# Side-chain replacements in a minibinder against a bacterial phosphoesterase

Target phosphoesterase: MKIAVISDTHMGTPSEWLDQVYTTWLAPADILVHCGDITSPATWSYFMQHDNFFCVRGNCDWDPQLVDQLSPMISTQIGDLTLGVTHGWGPRSHVAYTVAEAFGPGYDLVCYGHTHRRDWSRLGGVQLVNPGSLGESHSLAIVTVAEDGDMDCEFIDAG

Starting 86-residue minibinder: SKEREGFSEEERRNARKAAGSDTDRLERLFDELAASKAGSPEAERAEAQILKILFAANKQHHHNPKLMKTIRKMFRTYWNIVKAIQ

The site is largely helical, comprising target W44, S45, Y46, M48 and Q49 along with D19, Q65, D68 and Q69. Target loop residues P14, H50 and D51 and strand residue F53 also contribute. The binder meets this surface with F55, N58 and K59 on helix 4 and R72, F75, R76, W79 and K83 on helix 5.

All structures and binding effects here are computed predictions, not experimental measurements. Each trial modifies and is compared with the working design, the best variant up to that point.

## Trial 1: K59A

Engineered into the starting design, K59A loosens predicted binding. Binder K59 lies against target D68 and forms a salt bridge with it, whereas alanine only grazes target Q69. Losing the charge pair probably explains the decline, and K59 stays.

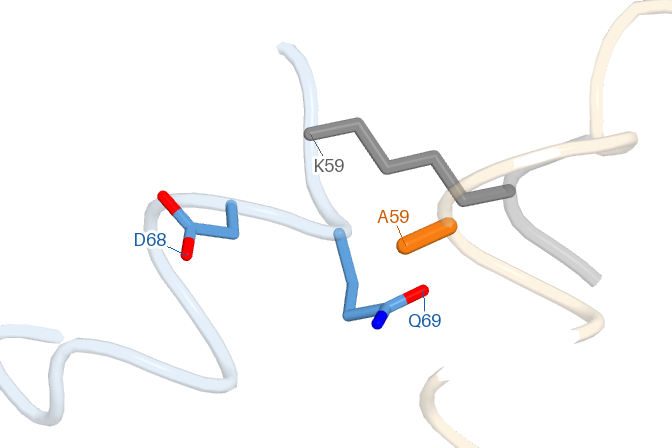
K59A near target D68 and Q69, with the old side chain gray, the new one orange and target residues blue. In every panel, a dashed line is a polar contact in that particular model; the text counts only contacts that most of the models share.

## Trial 2: R72K

Variant R72K has a predicted affinity similar to that of the working design. The arginine rests on target M48, D51 and F53 and hydrogen-bonds to the backbone of H50, D51 and F53. Lysine instead contacts target M48 and H50 and bonds to their backbone, while binder W79 gains contact with target Q49. Another long, cationic donor appears to suffice, but R72 is retained.

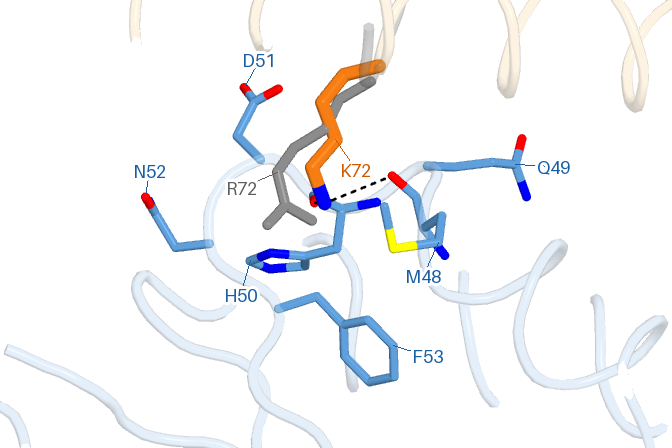
R72K beside target M48, H50, D51 and F53.

## Trial 3: F55E

Our model suggests that F55E enhances recognition of the target. The phenylalanine on helix 4 touches target P41, W44, S45 and Q65. Glutamate keeps the W44 contact and the backbone hydrogen bond to target Q69, and adds a hydrogen bond to Q65, which may outweigh the lost packing. F55E enters the working design.

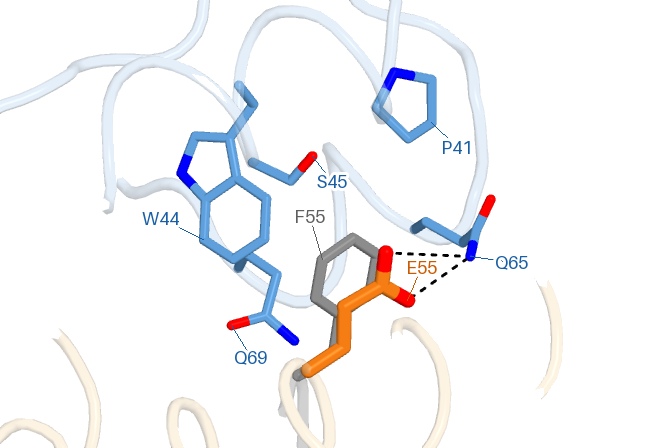
F55E among target P41, W44, S45, Q65 and Q69.

## Trial 4: L51H and M68Y

Together, L51H and M68Y are predicted to strongly disfavor complex formation. Binder L51 (helix 4) and M68 (helix 5) only brush target S45 and M48, respectively, and the variant cannot be placed reliably on the target. Added polarity or bulk may disturb the fit, but the effects cannot be separated. Neither replacement is kept.

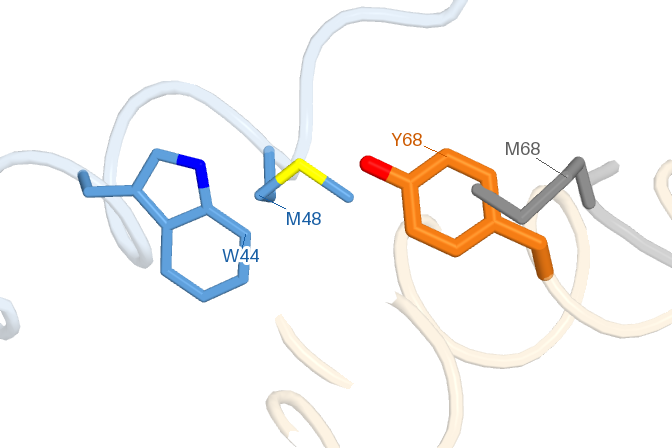
M68Y near target W44 and M48, with the variant overlaid on the earlier pose.

## Trial 5: N58Q and W79T

Owing to N58Q and W79T, the modelled complex weakens greatly. Binder N58 contacts target W44 and hydrogen-bonds to Q69, while binder W79 covers target P14, S45 and Y46 and hydrogen-bonds to S45. The variant has no dependable binding geometry and is set aside. Loss of the broad indole is a plausible cause, although N58Q may contribute.

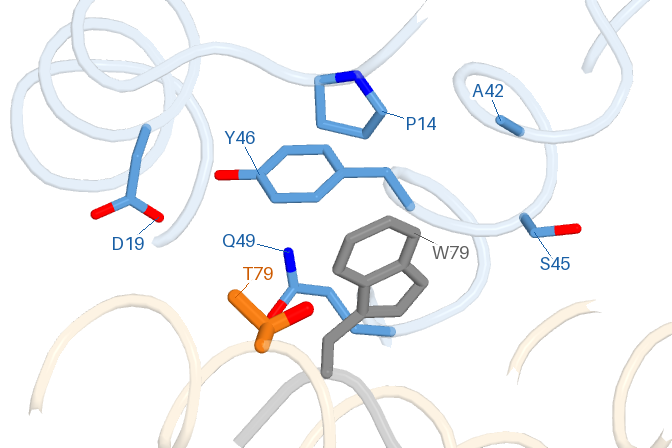
W79T facing target P14, S45 and Y46.

## Trial 6: R72G

Introduced into the working design, R72G sharply loosens predicted binding. Glycine has no side chain to reach the backbone of target H50, D51 and F53, and it may also destabilize binder helix 5. The variant's placement is uncertain, and R72 stays.

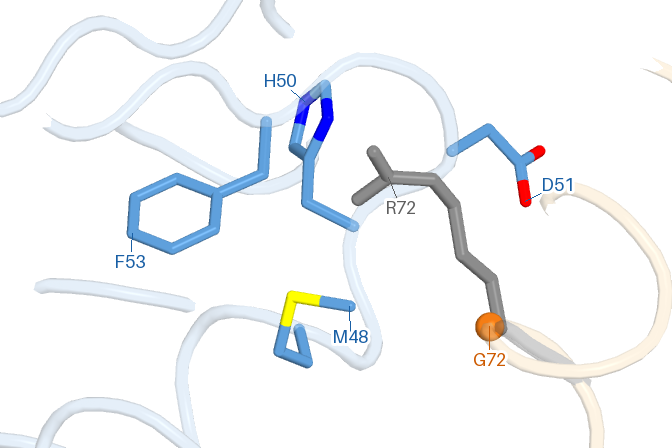
R72G overlaid on the earlier pose beside target M48, H50, D51 and F53.

## Trial 7: K59H and W79D

The variant carrying K59H and W79D has far lower predicted affinity and no well-defined complex. Mostly neutral histidine replaces the lysine paired with target D68, and a small carboxylate replaces the ring lying on target P14, S45 and Y46. Either change could be responsible, and both are dropped.

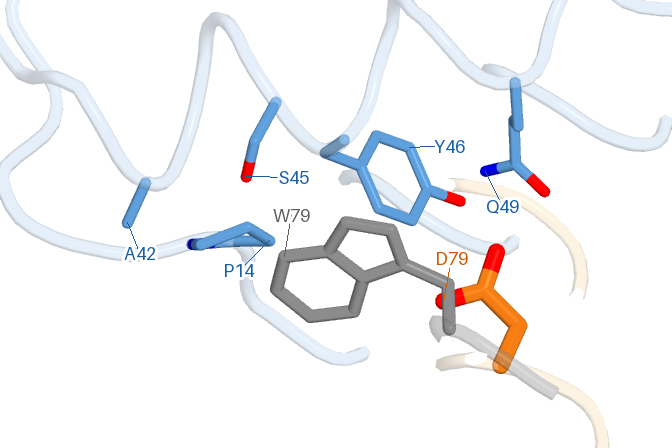
W79D overlaid on the earlier pose near target P14, S45 and Y46.

## Trial 8: R76T

Our model suggests that R76T hinders recognition. Binder R76 forms a salt bridge with target D51, lies along target Q49 and bonds to its backbone. Threonine scarcely reaches Q49, and a new contact between that residue and binder W79 apparently fails to compensate. R76 remains.

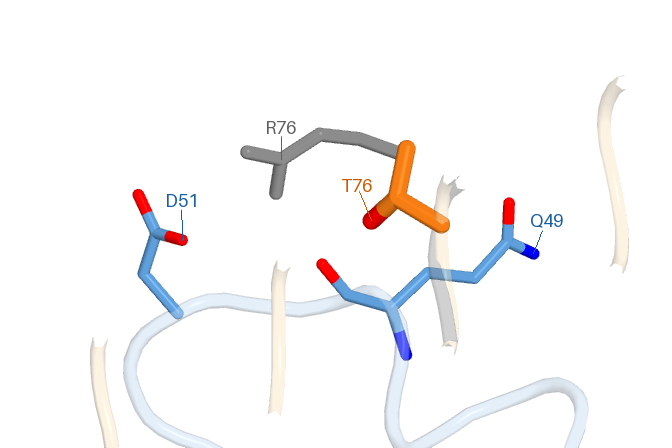
R76T opposite target Q49 and D51.

## Trial 9: F75L

F75L is expected to strongly disfavor complex formation. Binder F75 sits against target W44, S45 and M48, and with leucine no reliable arrangement emerges. Hydrophobicity alone seems insufficient here, perhaps because the patch needs a larger, flat ring. F75 is retained.

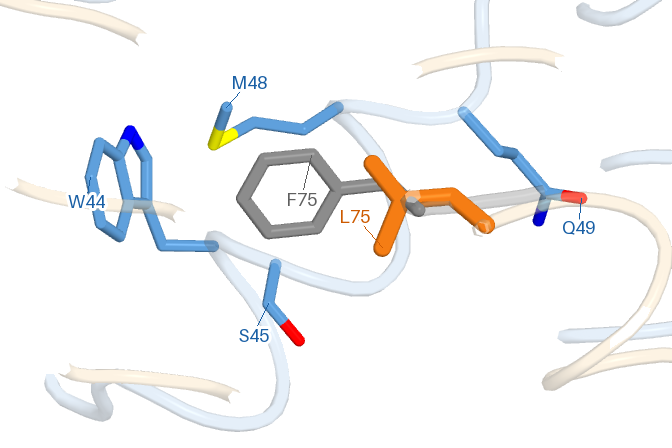
F75L against target W44, S45 and M48.

## Trial 10: R72M and F75M

With R72M and F75M, the computed complex weakens greatly and its geometry becomes uncertain. Methionine offers neither arginine's hydrogen bonds to the target backbone nor phenylalanine's aromatic face for target W44 and M48. This trial cannot apportion the loss, and the working design is unchanged.

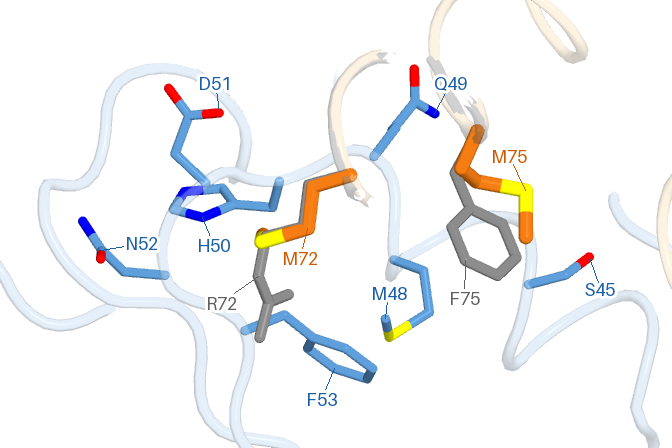
R72M and F75M overlaid on the earlier pose near target S45, M48, H50, D51 and F53.

## Trial 11: E27F

Built into the working design, E27F tightens predicted binding. Neither side chain at this position on binder helix 3 makes a persistent contact with the target, so the contacts do not explain the gain. E27F is carried forward alongside F55E.

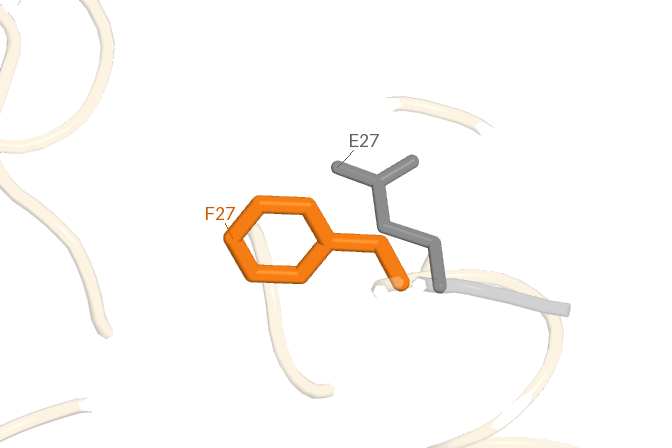
E27F, with no target residue close enough to be drawn.

## Trial 12: E47K and E55P

The variant combining E47K and E55P, both on helix 4, has higher predicted affinity. Binder position 47 has no lasting target contact before or after. Proline exchanges glutamate's hydrogen bond to target Q65 for packing and preserves the contacts with target W44 and Q69. Binder K59 also gains a hydrogen bond to the backbone of target D68.

Proline may settle the local backbone, and removing acidic groups may suit this acidic target, but neither replacement can be credited alone. Both join the working design.

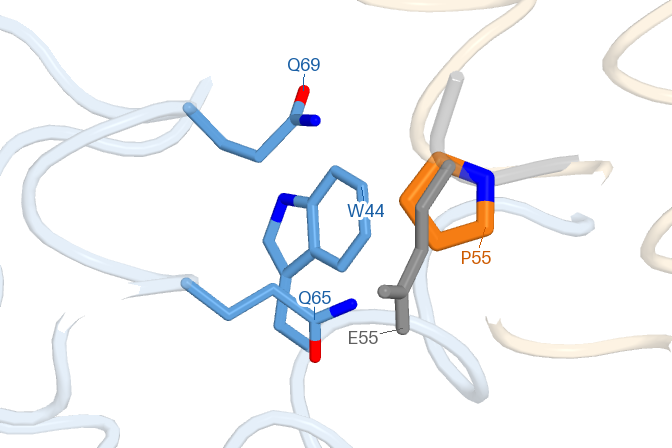
E55P beside target W44, Q65 and Q69.

## Trial 13: R12L

R12L is predicted to heavily disfavor complex formation. Position 12, on binder helix 2, makes no stable target contact with either side chain, yet the binder shifts. Binder L51 gains contacts with target P14, A42 and S45, while binder K59 loses its bond to the target D68 backbone and binder R72 loses hold of target F53. An indirect effect through the binder's fold is possible. R12 stays.

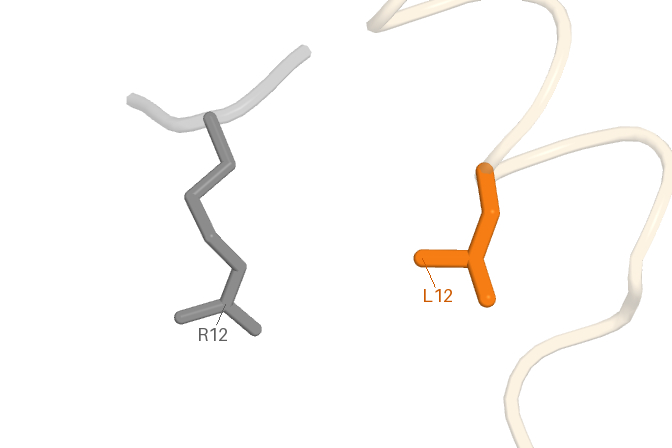
R12L with the old binder overlaid on the new pose and no target residue near enough to be drawn.

## Trial 14: K59H

Owing to K59H alone, the modelled complex weakens greatly. Histidine keeps the hydrogen bond to the backbone of target D68 but loses the packing and salt bridge. As with K59A, this suggests that D68 calls for a long, positively charged partner. K59 is retained.

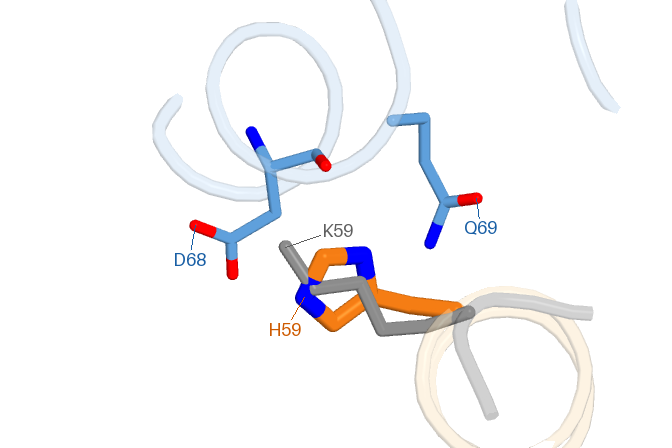
K59H next to target D68 and Q69.

## Trial 15: R25K and P55F

Engineered into the working design, R25K and P55F loosen predicted binding. Position 25, on binder helix 3, has no consistent target contact in either form. Phenylalanine regains target P41 and S45, but binder N58 loses contact with target M48, and binder F75 with target W44. The bulky ring may unseat other interface residues, consistent with trial 3, although R25K could contribute. Neither is kept.

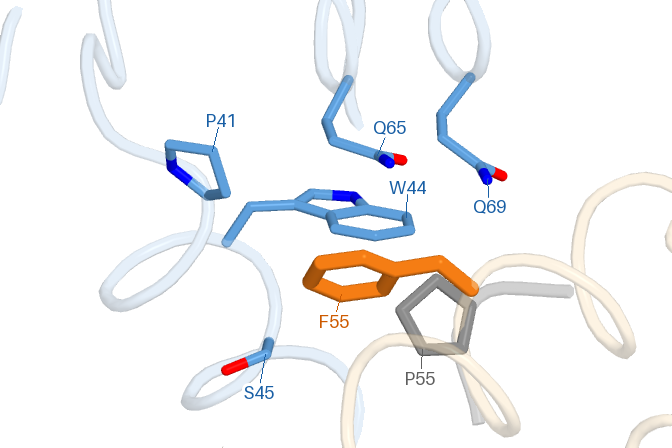
P55F among target P41, W44, S45, Q65 and Q69.

## Trial 16: R72H

Variant R72H has far lower predicted affinity. In the working design, arginine lies against target M48, D51 and F53 and bonds to the backbone of H50 and F53. Histidine, shorter and mostly uncharged, probably cannot reproduce this arrangement. No trustworthy complex is obtained, and R72 stays.

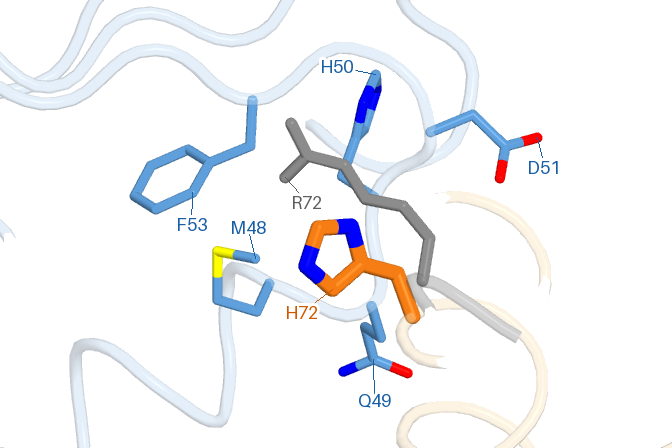
R72H overlaid on the earlier pose near target M48, H50, D51 and F53.

## Trial 17: R72M

Our model suggests that R72M severely hinders recognition, leaving the binder's placement unresolved. Methionine is long but cannot donate arginine's hydrogen bonds to the backbone of target H50 and F53. Since only lysine is tolerated among the replacements tried here, the position appears to need both reach and a charged donor. R72 remains.

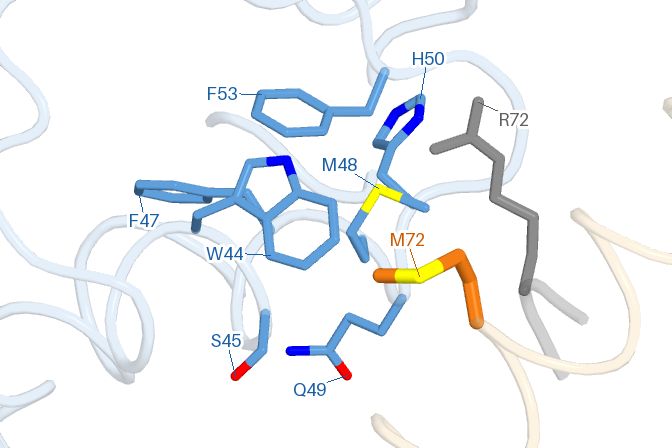
R72M near target M48, Q49, H50 and F53.

## The final design and what the target favors

The best design overall comes from trial 12. It carries E27F, E47K and F55P relative to the start and is predicted to bind far better, with a confidently modelled interface.

Final sequence: SKEREGFSEEERRNARKAAGSDTDRLFRLFDELAASKAGSPEAERAKAQILKILPAANKQHHHNPKLMKTIRKMFRTYWNIVKAIQ

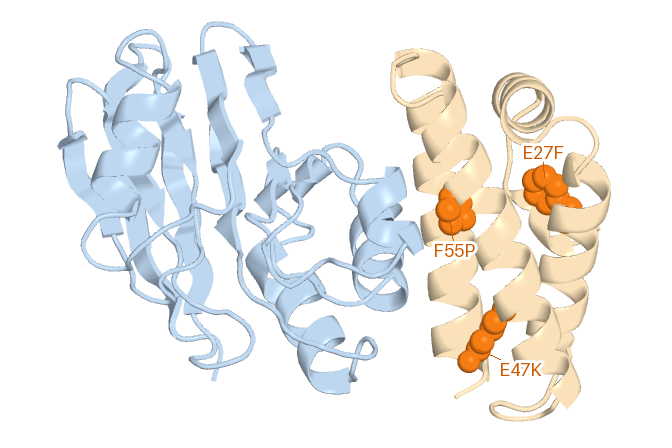
The final complex, with the target pale blue, the binder pale orange and side chains that differ from the start as orange spheres.

On binder helix 5, the predictions favor aromatic packing accompanied by long, cationic side chains. Position 75 suits phenylalanine against target W44, S45 and M48. Position 79 appears to suit tryptophan over target P14, S45 and Y46, although it is only replaced in combination. Position 72 favors arginine or lysine to bond with the target backbone around H50, and position 76 favors arginine for target Q49 and D51. Binder K83 pairs with target D19 but is untested.

On helix 4, the predictions favor lysine at 59 opposite target D68 and, at 55, a residue smaller than phenylalanine against target W44 and Q65: glutamate, or proline together with E47K. Binder N58 hydrogen-bonds to target Q69 but is never varied alone.

The predictions argue against short or neutral side chains at binder positions 59, 72 and 76, against removing the rings at 75 and 79, and against combining L51H with M68Y. Away from the interface, they favor phenylalanine at binder position 27 and arginine over leucine at 12, for reasons that direct contacts do not reveal.